Designing a minibinder for the mRNA interferase YafQ

The target is the mRNA interferase YafQ from Polynucleobacter.

Target sequence: MLVPITSTQYGKDFKRIVQSPKFNHSEYLVVLSLLIAGKALPAKYTNHSLIGTYKDFWDCHITNDCVLIYRIIEKELYLVRIGTHSEVFKK

Starting binder sequence: QKSFEPYFNGKEKGNPAAQAIELALRVAAEFQPAKENKKIKKFEEKVKKGELKGLDLEDPEAIKKLVN

The predicted pose of the binder on its target:
């Protein structure tokens, strides 16, 4: 079982997206529960590793409109970003 | 940065599935405390009623029933 760790940026991201009418709270809790339990995500969440700036990070789609960026180091689950694709990857 | 170590192990050997779901609820509650604290209490009542019996964490719909 992994220990969740949130960054300041993740907190800002979450406060923003949780107010969106498109945010699906149940799907978020499913994904987070599975990650904390150290379980593989079902295919519907399209979990995949990232390259470039986010090398060694993972991207999963809680919903089509909601991306979660996370990283696992030993027994810690780092919750890095959450939001729309444009919000998470925007420059 | 905030670490969410497990808050409780229960009075007996803890249920790993229940612990994972509770931690997920507590992460959400950090940023929406009033609403999510109600969900945590609801979840704890479901655990006391034995609703995690036979829970398959690889079944998203089973998890959704417990957290709604």
């Amino acid at each position: 079982m992994l220990v969740p760790i949130t960054s300041t940026q993740y907190g800002k991201d979450f406060k923003r997206i949780v107010q969106s009418p498109k945010f699906n709270h149940s799907e978020y809790l499913v994904v987070l529960s599975l990650l904390i339990a150290g379980k593989a995500l079902p295919a519907k969440y399209t979990n995949h590793s990232l390259i470039g700036t986010y090398k060694d990070f993972w991207d999963c789609h809680i919903t089509n409109d909601c991306v979660l960026i996370y990283r696992i180091i030993e027994k810690e689950l780092y919750l890095v970003r959450i939001g729309t694709h444009s919000e998470v990857f925007k420059k | 940065q905030k670490s969410f170590e497990p808050y409780f192990n229960g009075k007996e050997k803890g249920n790993p599935a229940a612990q994972a779901i509770e931690l997920a609820l507590r992460v959400a509650a950090e940023f929406q405390p009033a609403k999510e604290n109600k969900k945590i209490k609801k979840f704890e009542e479901k655990v006391k009623k034995g609703e995690l019996k036979g829970l398959d964490l690889e079944d998203p719909e089973a998890i959704k029933k417990l957290v709604n």

Every structure and binding outcome here is computed, not measured.

Our first candidate carries F31Y, where the binder's phenylalanine rests against target T6, Y10, G11, F14 and K15. Would dropping it mean missing a better binder? Yes, it is predicted to bind better, and it becomes the best design so far. Tyrosine keeps those contacts and adds a hydrogen bond to target T6. Its hydroxyl probably supplies a polar anchor while the ring goes on covering the same surface.

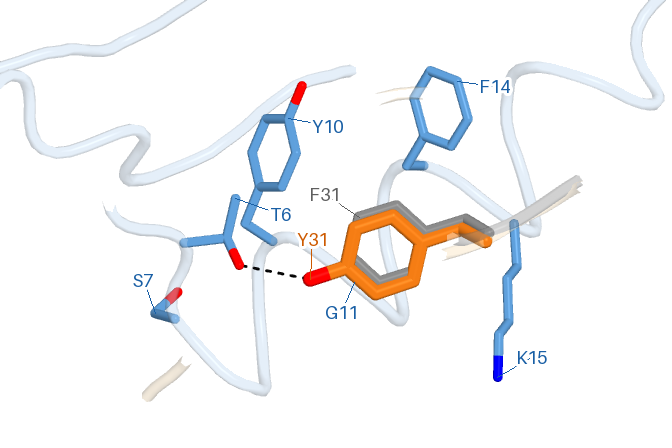
F31Y beside target T6, Y10, G11, F14 and K15, with the old side chain gray, the new one orange and target residues blue. These views use one predicted model apiece and draw its polar contacts as dashes; only those that persist from model to model count as bonds in the text.

Do Q19E, Y31L and Q32R strengthen the hold? They replace that tyrosine and the glutamines touching target M1 and V18. No, predicted binding gets much weaker. Binder E19 and R32 keep their neighbors, but L31 loses target K15 and T6, hydrogen bond included. Losing the tyrosine is the likeliest cause, though the new charges may contribute.

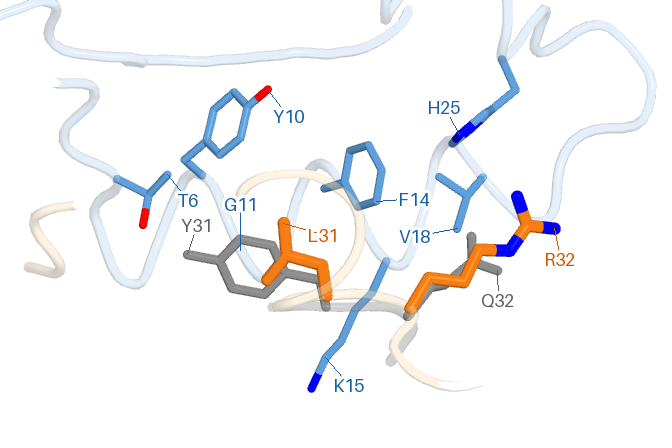
Y31L and Q32R beside target T6, F14, K15 and V18.

How might E5A, at a glutamate that only grazes target V3, affect recognition? Predicted recognition looks essentially the same, so the glutamate stays. Alanine grazes the same residue, suggesting that this side chain contributes little. Binder L23 loses contact with target P4 at no evident cost.

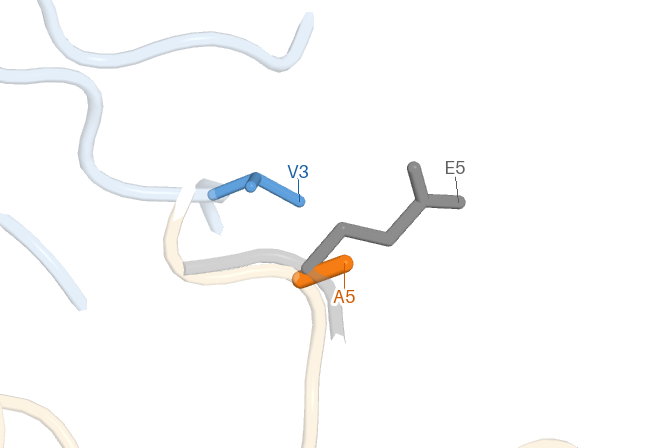
E5A beside target V3.

Take F8I, Y31M and V67I. Binder F8 lies against target M1, L2 and V3, the tyrosine bonds to target T6, and binder V67 meets target L29. Would we miss a better binder by discarding this candidate? No, predicted binding declines sharply. Binder I67 keeps its partner and K39 gains a hydrogen bond to target H25, but binder I8 makes no lasting contact and M31 reaches only target G11 and F14. A flexible methionine probably cannot replace the broad ring and its hydroxyl.

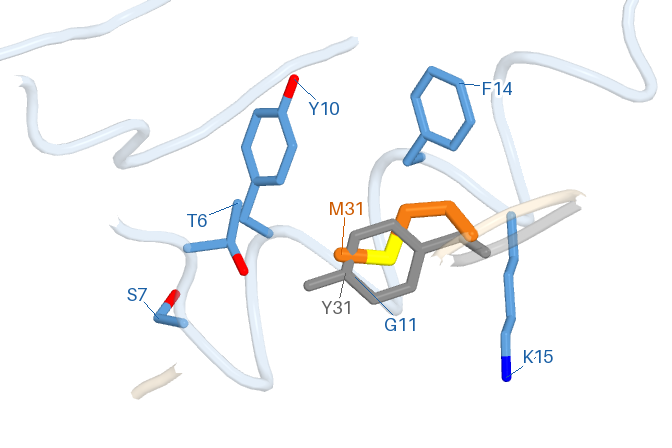
Y31M beside target T6, Y10, G11, F14 and K15.

Now consider F8L, A28F and L57I. Binder F8 covers the target's first residues, A28 brushes target F14, H25, Y28 and L29, and binder L57 skims target L34 and A37. Is the hold stronger? Yes, modelled binding strengthens, and all three enter the best design so far. Binder F28 settles against target F14, F23, H25, Y28 and L29, while binder I57 and E58 reach target K39. Burying a ring among aromatic neighbors may help, but no substitution is tested alone. There are losses too: binder L8 retains only target M1, and binder Q32 and E36 release target V18 and H25.

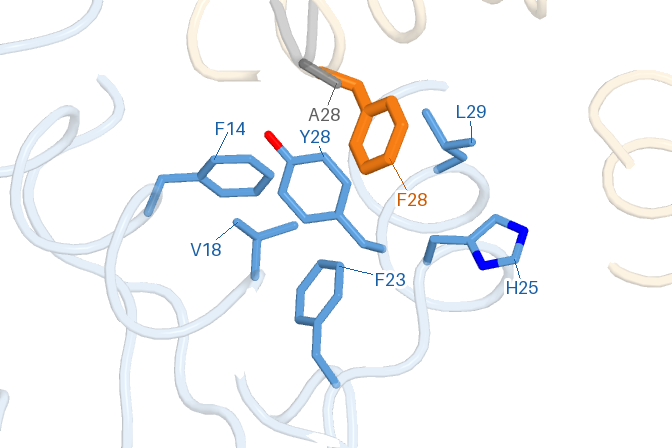
A28F beside target F14, F23, H25, Y28 and L29.

What does F4L do to recognition? Binder F4 touches target P4 and T6 and makes a backbone hydrogen bond with that proline. Predicted recognition suffers, so phenylalanine stays. Leucine preserves the bond and the proline contact but misses target T6, suggesting that the ring's reach adds something beyond backbone pairing.

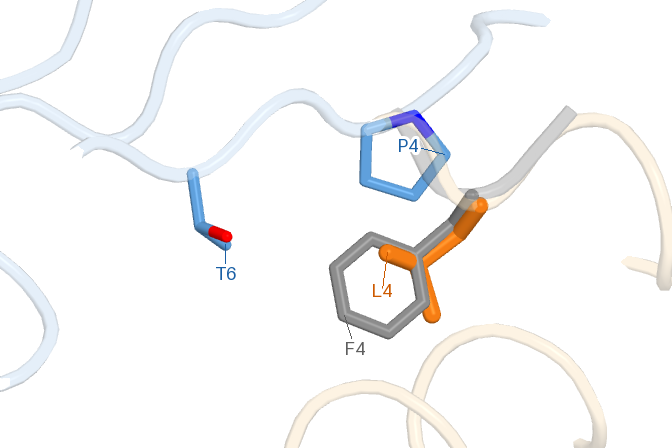
F4L beside target P4 and T6.

Suppose we set aside Q1F, A20M and A24Y. The glutamine meets target I5, binder A20 faces target I36 and A37, and binder A24 faces target L32 and S33. Have we missed an improvement? No, predicted binding falls steeply. The binder cannot be placed reliably, so there are no new contacts to interpret. Plausibly, large side chains do not fit where alanines let its helix approach the target closely.

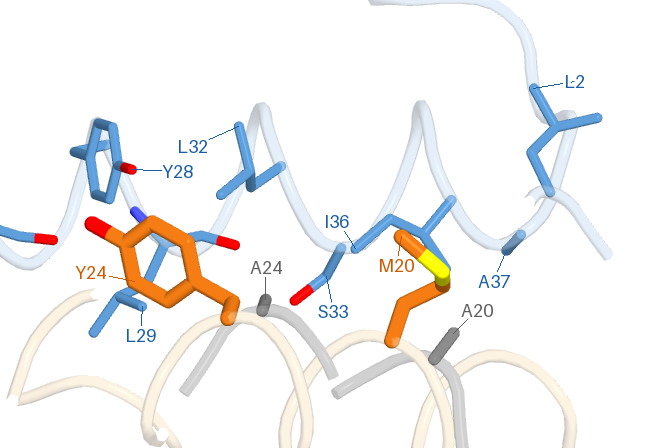
A24Y and A20M laid onto the earlier design's pose, beside target L32, S33, I36 and A37.

Do Q19I, A24S and L52K tighten the grip? Binder Q19 touches target M1, binder A24 sits against target L32 and S33, and binder L52 has no regular partner. No, binding is expected to be far weaker, and the binder's position is again uncertain. Serine may put an unsatisfied hydroxyl in a snug spot, or lysine may disturb the binder's fold, but contacts cannot settle this.

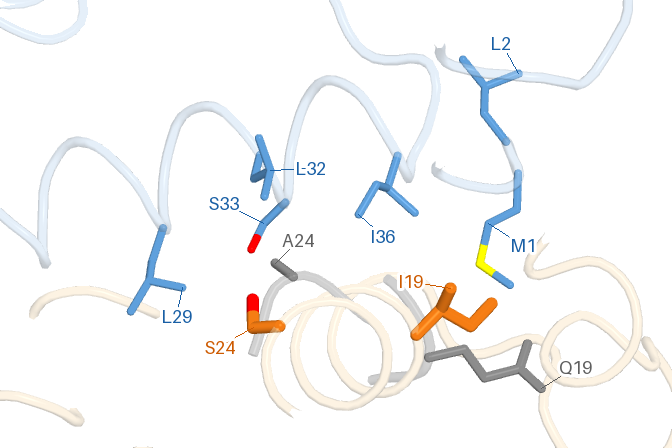
A24S and Q19I laid onto the earlier design's pose, beside target M1, L32 and S33.

Can we work out how F28A, E36M and E58D affect recognition? Binder F28 occupies the patch around target F14, F23 and Y28, binder E36 has no lasting contact, and E58 touches target K39. Predicted recognition improves, and all three pass into the best design so far. Binder A28 and D58 make only glancing contacts, but M36 meets target L29, and binder Q32 regains target V18 and hydrogen bonds to target H25. Methionine suits a leucine neighbor, and removing the ring may give the glutamine room. Whichever matters most, that ring is dispensable in this combination.

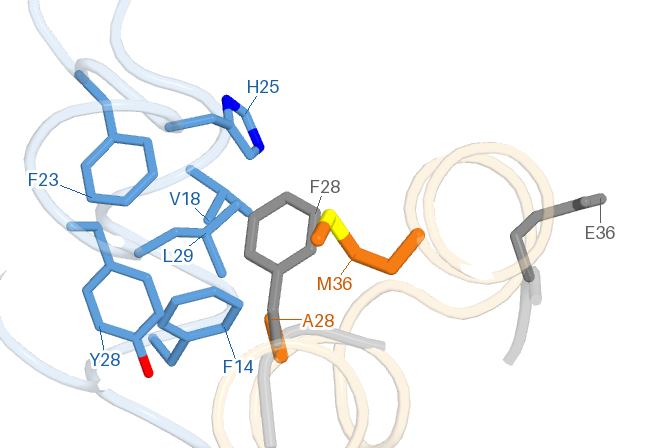
F28A and E36M beside target F14, V18, F23, H25, Y28 and L29.

Would leaving out K2L, P60Q and N68L cost us a better binder? Binder K2 pairs its backbone with target T6, the proline rests on target V30 and P42, and the asparagine hydrogen bonds to target S26. No, computed binding declines greatly. The binder adopts a different pose, with none of the new residues steadily engaged. Leucine cannot reproduce asparagine's side-chain hydrogen bonding, and proline may help shape the start of its helix, but the shift obscures individual effects.

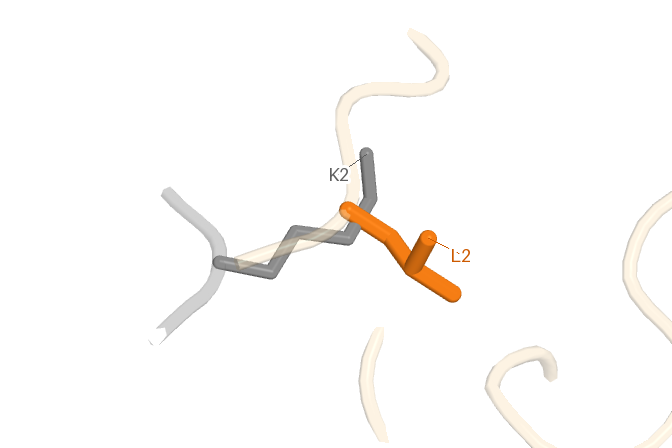
K2L, with the old binder laid onto the new pose and no target residue close enough to draw.

Do L8F, E12Y and V67I give a firmer hold? Binder L8 now only skims target M1 and V3, binder E12 has no steady partner, and V67 touches target L29. No, predicted binding stays roughly where it was, and none is kept. Binder F8 covers target M1, L2 and V3, binder I67 adds target S26, and binder Y12 remains unengaged. Extra contact at these edges seems to buy little.

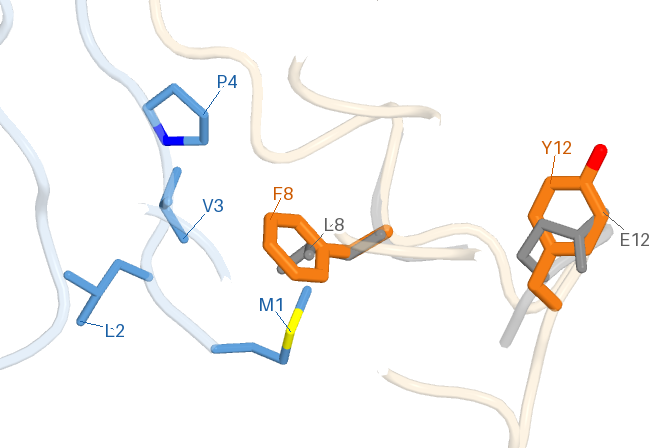
L8F and E12Y with target M1, L2, V3 and P4.

What happens to recognition with E22L, at a helix position without consistent target contact? It looks essentially unchanged in the prediction, so glutamate remains. Leucine finds no partner either, and presumably has no target surface to bury itself against.

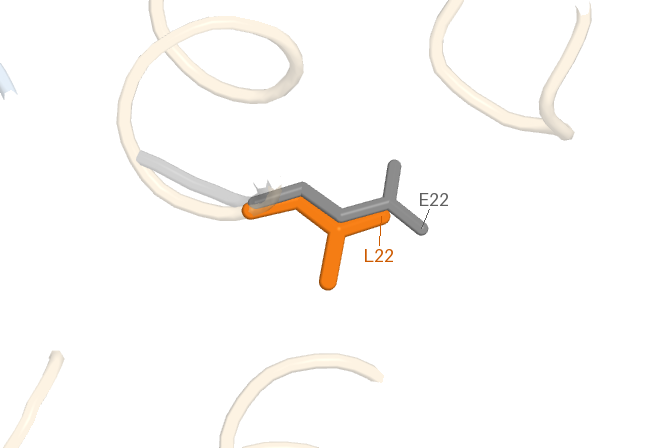
E22L, with no target residue close enough to draw.

Consider dropping Y31F, Q32N and P60L. The tyrosine bonds to target T6, the glutamine engages target V18 and H25, and the proline meets target V30 and P42. Would we lose a better binder? No, predicted binding declines. Binder F31 loses target T6 and Y10, binder N32 makes no lasting contact, and L60 trades target V30 for L34. Removing a hydroxyl and shortening an amide side chain probably explain the lost hydrogen bonds, and perhaps much of the decline.

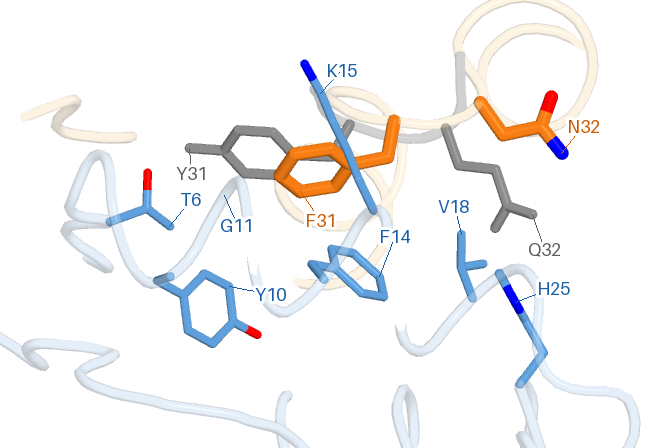
Y31F and Q32N beside target T6, Y10, F14, V18 and H25.

Does R26Y, replacing an arginine with no stable target contact, strengthen the hold? No, modelled binding stays about level, and the arginine is retained. Tyrosine does not engage the target either, suggesting that an aromatic ring needs a surface within reach to be useful.

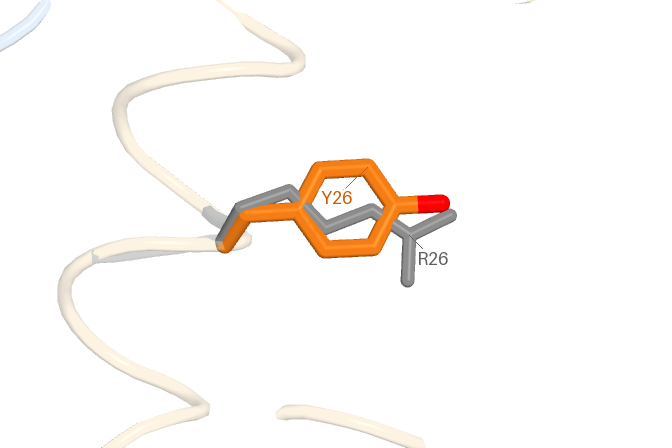
R26Y, with no target residue near enough to show.

How do L8R, I21Y and I57L bear on recognition? Binder L8 grazes target M1 and V3, binder I21 grazes target S33, and binder I57 leans on target K39. Predicted recognition suffers badly. Binder R8 hardly engages, Y21 reaches target L29, and binder L57 touches target A37 and K39. Meanwhile, binder P60 loses target V30, and binder K64 loses target S26 and its salt bridge to target E27. The bulky tyrosine may be nudging the binder's last helix aside.

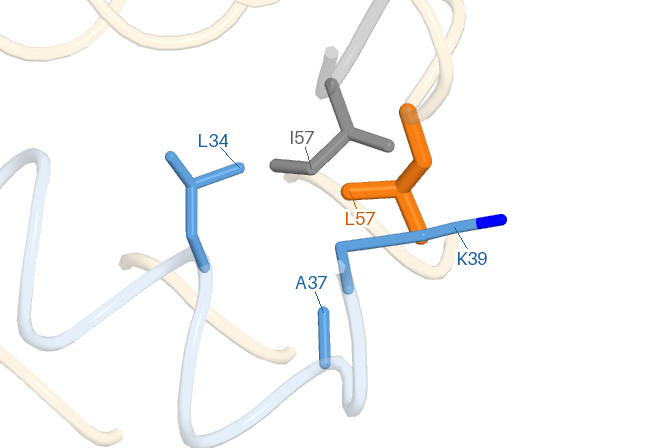
I57L beside target L34, A37 and K39.

Would passing over A24V, A28L and K39Y mean missing a better binder? Binder A24 fits against target L32 and S33, binder A28 brushes target F14, Y28 and L29, and binder K39 just reaches that same leucine. No, binding is predicted to be far poorer. Binder V24 now meets target Y28, L29 and L32, binder L28 meets target F23 and Y28, and binder Y39 grazes target H25. However, binder K2 and F4 lose their backbone hydrogen bonds. Added bulk on the helix may shift the binder enough to peel its opening segment away.

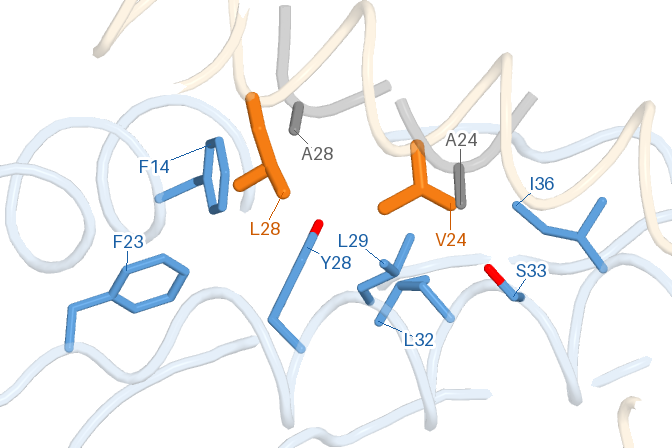
A24V and A28L beside target F14, F23, Y28, L29, L32 and S33.

The best design overall is the ninth candidate, predicted to bind far better than the start and with a confidently modelled interface. It carries F8L, F31Y, E36M, L57I and E58D, with position 28 back at alanine.

Final sequence: QKSFEPYLNGKEKGNPAAQAIELALRVAAEYQPAKMNKKIKKFEEKVKKGELKGLDIDDPEAIKKLVN

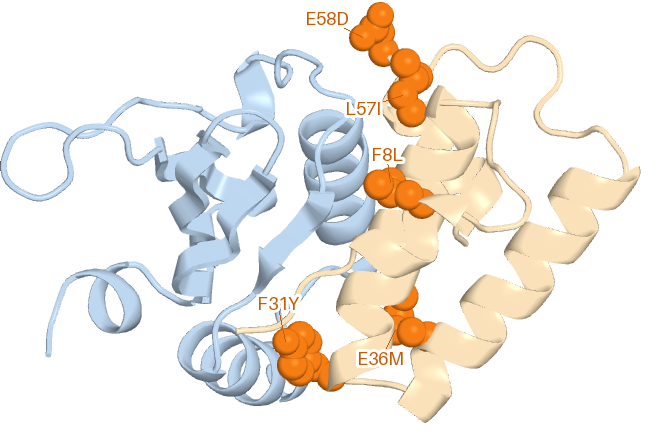
The whole final complex, with the target pale blue, the binder pale orange and side chains that differ from the start as orange spheres.

What, then, does this target want? The predictions most clearly favor tyrosine at binder position 31, covering the surface around target F14 and bonding to target T6. They prefer phenylalanine to leucine at binder position 4, with the backbones of binder K2 and F4 paired to target T6 and P4. Along the binder's second helix, the favored design has small alanines at 20 and 24, with nonpolar L23, L25 and V27 meeting target P4, L29, L32 and I36.

On evidence from combined substitutions, the predictions also favor a glutamine at binder 32 that reaches target H25, and methionine at binder 36 against target L29. At the binder's far end, they favor keeping P60 and I63 on target V30, a positive charge at binder 64 beside target E27, and a hydrogen-bonding side chain at binder 68 for target S26.

The predictions argue against losing the ring at binder 31 and, less directly, against crowding binder positions 20, 21 and 24. Greasier side chains at binder 12, 22 and 26 bring no expected gain, and new contacts appear to be a poor trade when they come at the cost of the backbone pairing or the salt bridge.